The target is a DUF4031 domain-containing protein, or possibly one domain of it.

Target sequence: MIYVDTVRHYPSCKLLYKYWCHLATDGDLEELHTFAAQLGLKRSWFQPSHSGRFPHYDLVPSKRELALQLGAVAVDPVELMRVCYPDTWKVVTAGSERSAARE

Starting nanobody, numbered sequentially along the chain like the target: QVQLQESGGGLVQPGGSLRLSCAASGSFPYHNIYGWYRQTPGNQRELVATIFYNGNTIYADSLKGRFTISRENAENTVYLQMNSLKPEDTAIYYCKYSDRERGSDSERYWGQGTQVTVSS

Predicted complex (target, then binder):
């Protein structure tokens, strides 16, 4: 499945746009990349997880609405972590919450 | 529980056509997706096409325009129409199912696969 979370305000973002949500999958990353291309996103905008980040694309509100029209499912940020990044979620709930919370 | 059975594979000449079918049985939540994947020996499965619950479709870039995914909800069947087949399309083709309600337990239910061979 393909998911989007809630739009949040990032006032310190260096880009013109300050309001973003996440696009992620609980499945195959090539499916996510192909879906993202249908939204007009570039593959190079993909955010892989190496520093406690989760694999995703960032969406502005207009792209979020298009994603919903194209079959993405809206979830809250907690559910996004549970379904798309279960290993990261287990580390947050079992060990050091500070490391995952810096996401 | 969902069970998937593919059919319609076989031997075809270059430039030919095949229609793959995937019959799904079980209980189907509203928010679901079906996909076709393919695999050659020694390689990972690769995406061919996905069809969403709302009818939206996505295709791998290399296959765009030659293959068409469709679904018949009344019969719980998904199809892959493959035209202008090339020797490079030779693979085992797998049907996949996923939904939100099964989550990680679904493991994106897979069929057993159907062999497609494109050879003169």
């Amino acid at each position: 499945m393909i998911y989007v979370d809630t739009v949040r305000h990032y006032p310190s973002c260096k880009l013109l746009y300050k309001y973003w949500c996440h696009l992620a999958t609980d499945g195959d990353l090539e499916e996510l990349h192909t879906f993202a291309a249908q939204l007009g996103l570039k593959r190079s905008w993909f955010q892989p997880s190496h520093s406690g980040r989760f694999p995703h694309y960032d969406l502005v509100p207009s792209k979020r609405e298009l994603a919903l029209q194209l079959g993405a499912v809206a979830v809250d940020p907690v559910e996004l972590m549970r379904v798309c990044y279960p290993d990261t979620w287990k580390v947050v709930t079992a060990g050091s919450e500070r490391s995952a919370a810096r996401e | 529980q969902v069970q998937l059975q593919e059919s319609g594979g076989g031997l075809v000449q270059p430039g030919g056509s095949l229609r793959l079918s995937c019959a799904a049985s079980g209980s189907f939540p509203y928010h679901n997706i079906y996909g076709w994947y393919r695999q050659t020996p020694g390689n990972q499965r690769e995406l061919v096409a996905t069809i969403f619950y709302n009818g939206n479709t996505i295709y791998a870039d290399s296959l765009k325009g030659r293959f068409t995914i469709s679904r018949e909800n009344a019969e719980n069947t998904v199809y892959l129409q493959m035209n202008s087949l090339k020797p490079e399309d030779t693979a085992i083709y797998y049907c996949k199912y996923s939904d939100r309600e099964r989550g990680s337990d679904s493991e994106r239910y897979w069929g057993q696969g159907t062999q497609v061979t494109v050879s003169s």

However plausible they seem, all structures and binding effects here were computed, not measured.

The first step changed the binder's N to G at position 56 in CDR2 and G to Y at position 103 in CDR3. N56 had hydrogen-bonded to the target's Q38 and to the backbone of L70, while resting against that leucine. G103 had no consistent contact. Introducing the pair brought a large decline in predicted binding, and the starting nanobody remained the working design. The variant could not be placed reliably on the target, so neither substitution could be singled out.

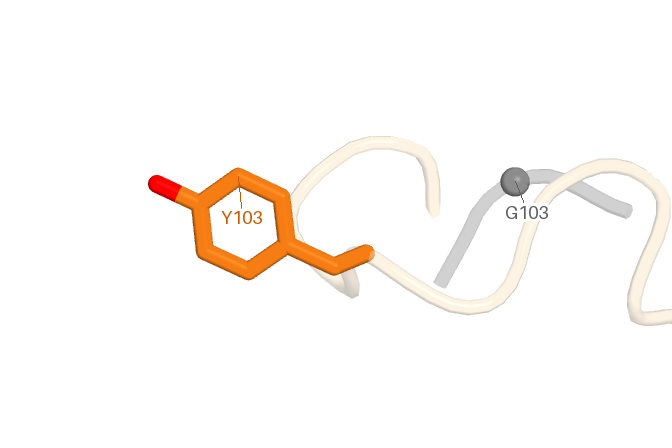
G to Y at position 103, overlaid on the earlier pose with no target residue near enough to draw; close-ups show old side chains in gray, new ones in orange and target residues in blue. Only one of the repeated predictions is pictured each time, with dashes for its possible hydrogen bonds; some don't hold up in repeat predictions, and the text doesn't count them.

The next step combined I to V at position 33 in CDR1 with N to Y at position 54 in CDR2. I33 had leaned on the target's M1, and N54 had hydrogen-bonded to the target's backbone at Q69. As for this pair, the binder ended up binding far worse in the prediction, and both were dropped. No dependable complex emerged. A tyrosine probably could not reproduce the short amide's bond to the backbone, though the valine may also have contributed.

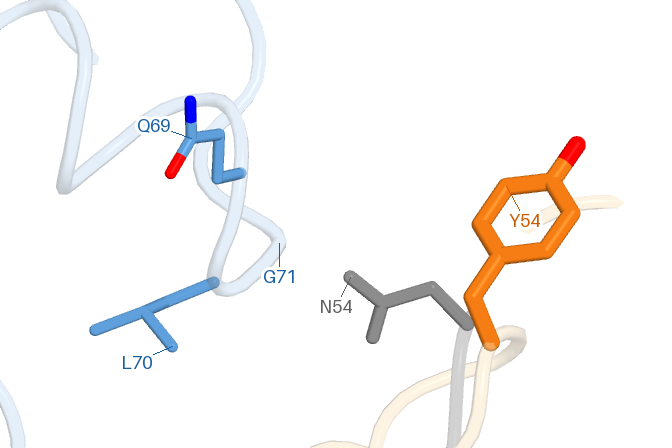
N to Y at position 54, overlaid on the earlier pose near the target's Q69, L70 and G71.

Step three tried I to S at position 33, again replacing the side chain that lay against the target's M1. Against the working design, predicted binding was stronger, and S33 was carried forward. The serine only grazed M1, while the binder's R100 left the target's V73 and formed a salt bridge with E79. A small polar residue may have suited the target's N-terminus better and let CDR3 settle differently.

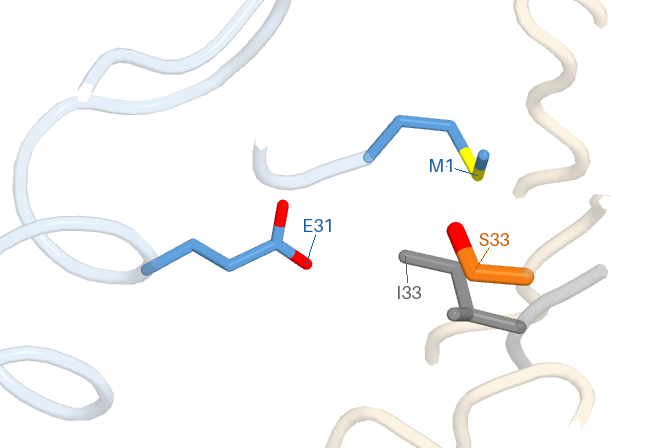
I to S at position 33, with the target's M1 and E31.

Step four made T to E at position 50 in CDR2 and R to K at position 108 in CDR3. T50 had sat against the target's E31 and hydrogen-bonded to it, while R108 had brushed D26 and G27. Due to these substitutions, the modelled interaction was severely undermined, and they were discarded. The variant found no convincing position on the target. Repulsion between the new glutamate and E31 was a plausible cause, although the lysine was never tested separately.

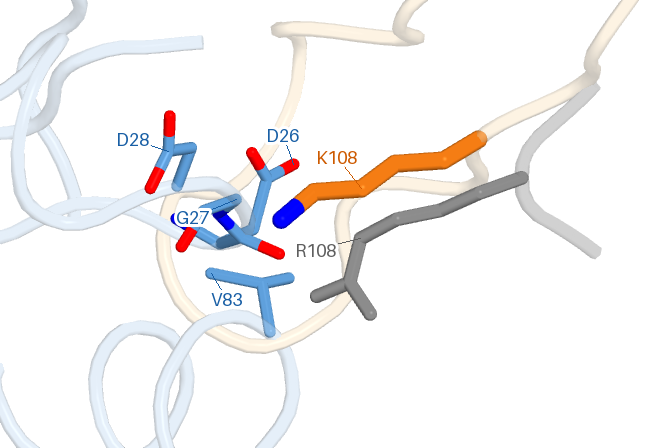
R to K at position 108, overlaid on the earlier pose beside the target's D26, G27, D28 and V83.

Step five placed aromatics in CDR2: N to Y at position 54, T to F at position 57 and I to Y at position 58. N54 had bonded to the target's Q69 backbone, the backbone of T57 had bonded to Q38, and I58 had contacted E31, T34 and Q38. For this variant, expected binding was far weaker than the working design's, and it was set aside. Its placement was uncertain, perhaps because the rings crowded a loop lying close against the target's helices. Y54 had now appeared in two unsuccessful variants, making it a suspect without isolating it.

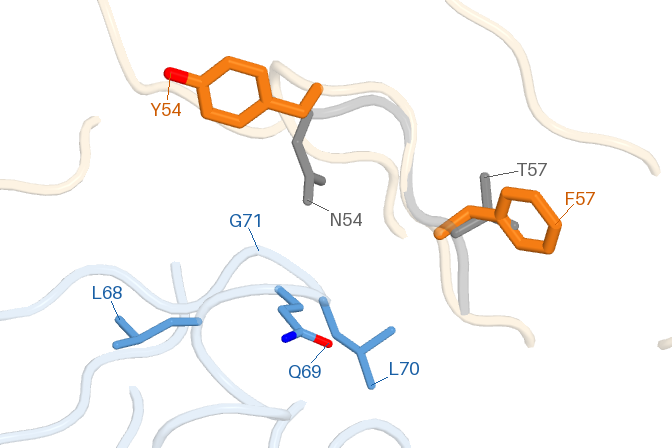
N to Y at position 54 and T to F at position 57, overlaid on the earlier pose near the target's L68, Q69, L70 and G71.

Step six made N to H at position 56, Y to T at position 59 and S to N at position 98. N56 had engaged the target's Q38 and L70, while Y59 had skimmed T34 and S98 had skimmed M1. Introducing all three produced no real shift in predicted binding, so the working design stood. H56 kept the bond to Q38 and the contact with L70, but lost the bond to its backbone. The other two positions stayed peripheral. Histidine, also a hydrogen bonder, apparently covered enough of asparagine's role.

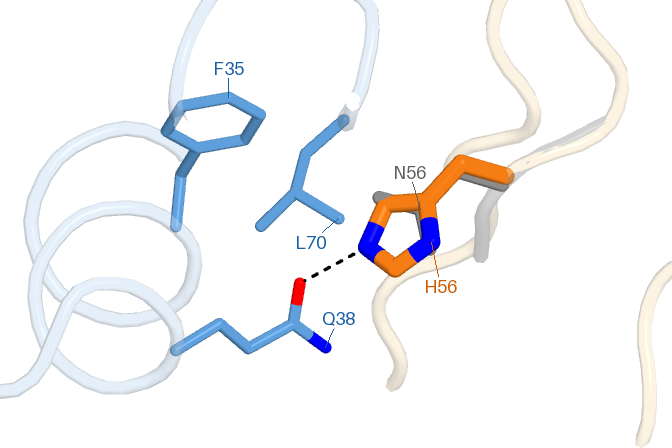
N to H at position 56, with the target's F35, Q38 and L70.

Step seven tested G to Y at position 103 alone, where the glycine now lightly touched the target's V83. As for this substitution, the binder was predicted to bind about as well as before, and it was not kept. The ring lay across the target's R82, V83 and P86, but the binder's R100 lost its salt bridge to E79. The gain and loss may have cancelled.

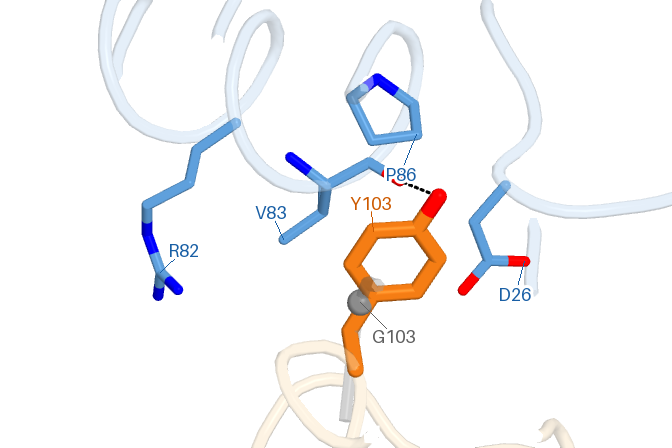
G to Y at position 103, with the target's D26, R82, V83 and P86.

Step eight changed N to G at position 32 in CDR1, a residue with only marginal contact to the target's M1. Compared with the working design, computed binding was weaker, and N32 stayed. The glycine touched M1 just as faintly, so the contacts did not explain the result. Extra flexibility in the loop was one possibility.

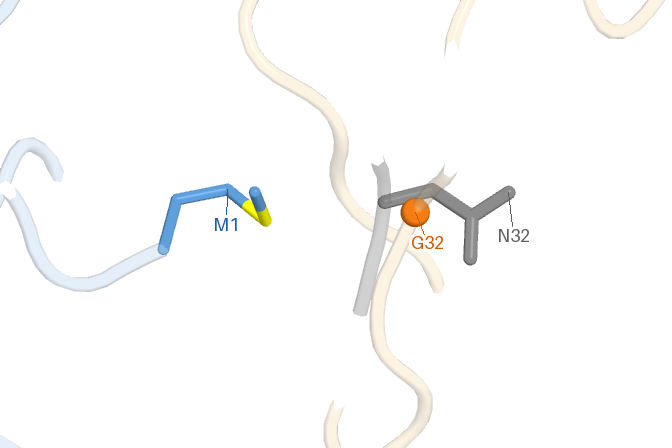
N to G at position 32, with the target's M1.

Step nine paired H to Y at position 31 in CDR1 with F to L at position 52 in CDR2. The binder's H31 had rested on the target's V73, and F52 on I2 and F35. With these substitutions, the modelled interaction was essentially undisturbed, and neither was adopted. Y31 still met V73, and L52 reached I2, F35 and G71. Each replacement seemed to preserve what mattered: a ring at 31 and a sizeable hydrophobic group at 52.

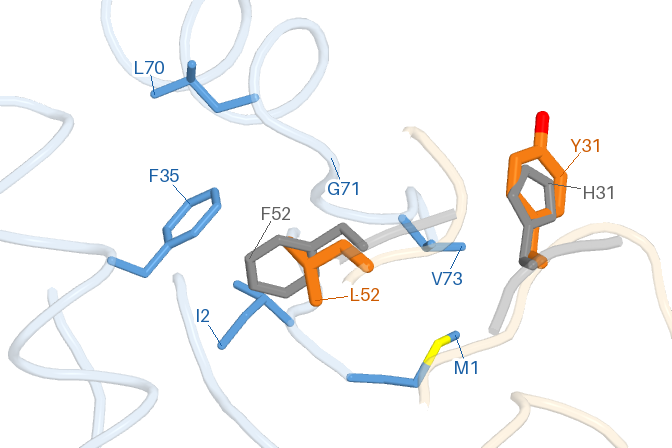
F to L at position 52 and H to Y at position 31, with the target's M1, I2, F35, L70, G71 and V73.

Step ten made T to R at position 50 and G to E at position 103. T50 had hydrogen-bonded to the target's E31, and G103 had grazed V83. For this variant, predicted binding was far weaker than the working design's, and it was dropped. No trustworthy arrangement was found, even though arginine complements the charge of E31. Since variants with either charge at 50 had fared badly, limited room was a possible common cause. E103 might also have been repelled by the target's nearby D26.

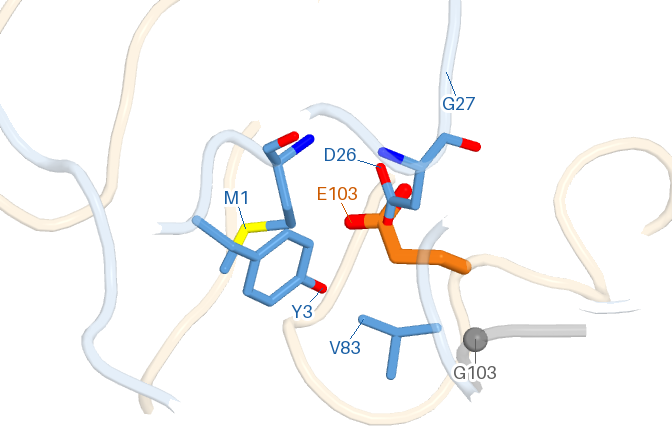
G to E at position 103, overlaid on the earlier pose near the target's M1, Y3, D26, G27 and V83.

Step eleven tried G to N at position 103, at the same light contact with the target's V83. Introducing it left predicted binding about where it was, and the glycine stayed. The asparagine merely brushed the target's R82. This edge position appeared to accept neutral side chains without any net benefit.

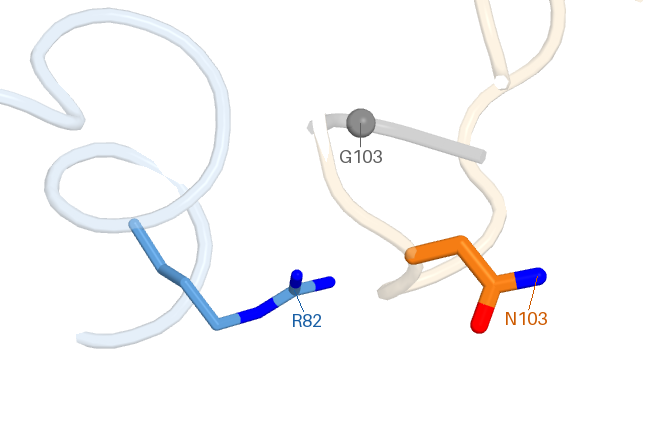
G to N at position 103 near the target's R82, with the earlier binder overlaid on the new pose.

Step twelve combined H to I at position 31 with D to I at position 99 in CDR3. H31 had lain against the target's V73, and D99 had been at the fringe of M1, Y3 and D26. As for this pair, the binder ended up binding worse in the model, and both were rejected. I31 made no lasting contact, and I99 only skimmed M1. Despite some new contacts elsewhere, the binder's F52 lost the target's I2, and N56 lost its bond to Q38. A branched side chain at 31 may have reached V73 less well than a ring, though I99 could also have shifted the fit.

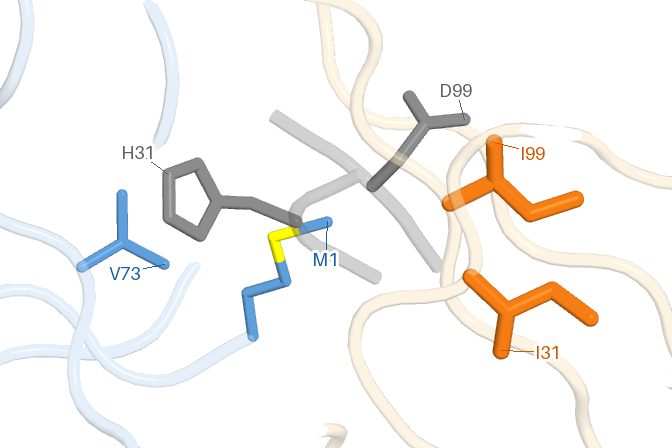
D to I at position 99 and H to I at position 31, with the target's M1 and V73.

Step thirteen made S to K at position 33 and F to T at position 52. S33 had just touched the target's M1, while F52 had covered I2 and F35. Against the working design, predicted binding was far weaker, and the pair was abandoned. The complex could not be modelled with confidence. Threonine was probably too small and polar for the patch that leucine had managed to cover, and lysine may have been too long beside M1.

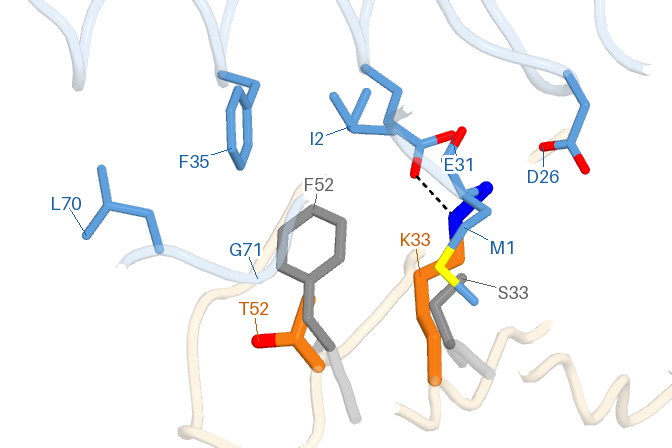
F to T at position 52 and S to K at position 33, overlaid on the earlier pose near the target's M1, I2, D26, E31, F35, L70 and G71.

Step fourteen made F to Y at position 52 and S to A at position 104 in CDR3. F52 had contacted the target's I2 and F35, and S104 had grazed P86. Due to these substitutions, the modelled interaction was reinforced, and both joined S33 in the working design. Y52 kept the hydrophobic contacts, reached G71 and hydrogen-bonded to the target's E31, which the binder's T50 released. A104 settled against the target's D26 and P86 and formed a backbone-to-backbone hydrogen bond with V83. Tyrosine seemed well suited to a greasy patch bordered by a carboxylate, but either substitution could have supplied the gain.

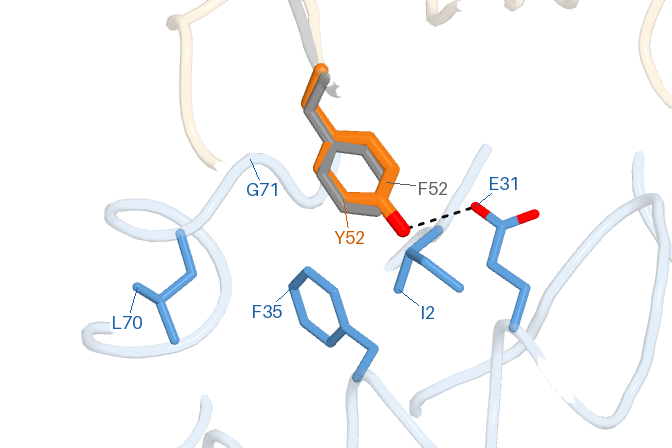
F to Y at position 52, with the target's I2, E31, F35, L70 and G71.

Step fifteen made N to G at position 56, R to Y at position 100 and D to P at position 105. N56 had rested on the target's L70 and bonded to its backbone. R100 had contacted Y3 and V73 and formed a salt bridge with E79, while D105 had no regular partner. For this variant, expected binding was stronger than the working design's, and all three were kept.

Y100 spread across the target's Y3, V73, V75, E79 and V83, hydrogen-bonding to E79. Its ring plausibly covered this largely nonpolar surface better than arginine had. P105 only brushed the target's R82 and may have stiffened CDR3, although A104 lost its bond to V83 and its contact with P86. G56 scarcely touched the target's L70, but the binder's I58 now reached it, and N54 gained a bond to the L68 backbone. Credit could not be divided among the three, but G56, also present in the first step, was evidently acceptable in this setting.

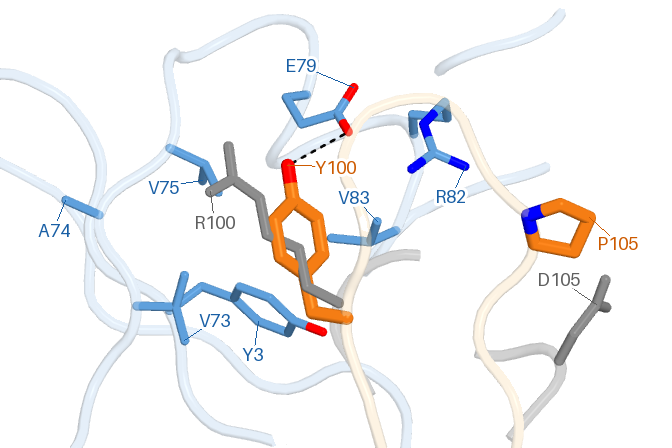
R to Y at position 100 and D to P at position 105, with the target's Y3, V73, A74, V75, E79, R82 and V83.

Step sixteen made Y to F at position 53, G to L at position 56 and Y to Q at position 59. Y53 had lain against the target's G71, while G56 had lightly touched L70 and Y59 had lightly touched T34. Introducing these brought a large decline in predicted binding, and none was kept. F53 and Q59 preserved the old contacts, and L56 pressed against L70. However, the binder's I58 lost L70, N54 lost its bond to the L68 backbone, and E101 lost a backbone hydrogen bond to the target's R82. The leucine may have wedged CDR2 away from the target, though it was not tested alone.

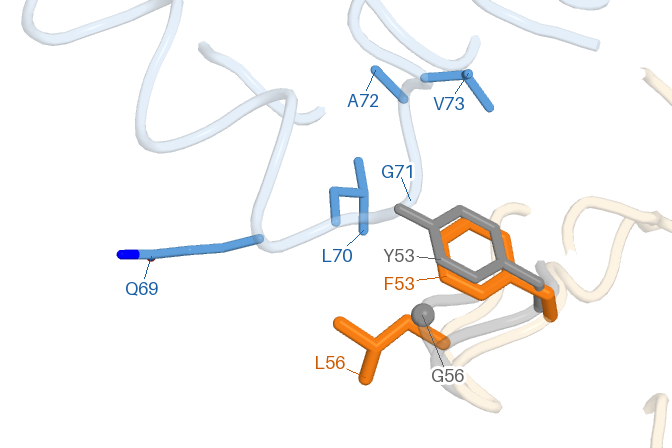
Y to F at position 53 and G to L at position 56, with the target's Q69, L70, G71, A72 and V73.

The best design overall came from step fifteen and carried S33, Y52, G56, Y100, A104 and P105. It had a confidently modelled interface and was predicted to bind far better than the starting nanobody.

Final sequence: QVQLQESGGGLVQPGGSLRLSCAASGSFPYHNSYGWYRQTPGNQRELVATIYYNGGTIYADSLKGRFTISRENAENTVYLQMNSLKPEDTAIYYCKYSDYERGAPSERYWGQGTQVTVSS

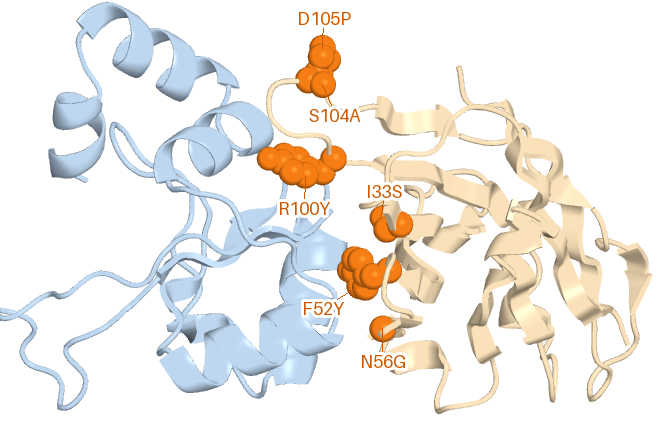
The whole final complex, with the target in pale blue, the binder in pale orange and side chains that differ from the start as orange spheres.

The predictions favored a binder that covered this target's hydrophobic patches while hydrogen-bonding to the glutamates at their edges. Tyrosine did both at binder position 52, against the target's I2, F35 and E31, and at position 100, against Y3, V73, V75, V83 and E79. Around these, the favored design had a small polar residue at 33, rings at 31 and 53 facing the target's V73 and G71, an amide at 54 for the backbone of L68 and Q69, and a hydrophobic I58 against T34, F35 and L70. The binder's framework residues Y37 and L47 held the target's stretch from D28 to T34, while in CDR3 the binder's R102 paired with the target's D76 and backbone groups bonded to E79 and R82.

The predictions disfavored glycine at binder position 32. Less certainly, because these came in combinations, they argued against long charged side chains at 33 or 50, a small polar residue at 52, isoleucine at 31 or 99, added aromatics at 54, 57 and 58, and leucine at 56. Extra contact at 103 brought no predicted gain, so the models favored additions that left the neighboring anchors in place.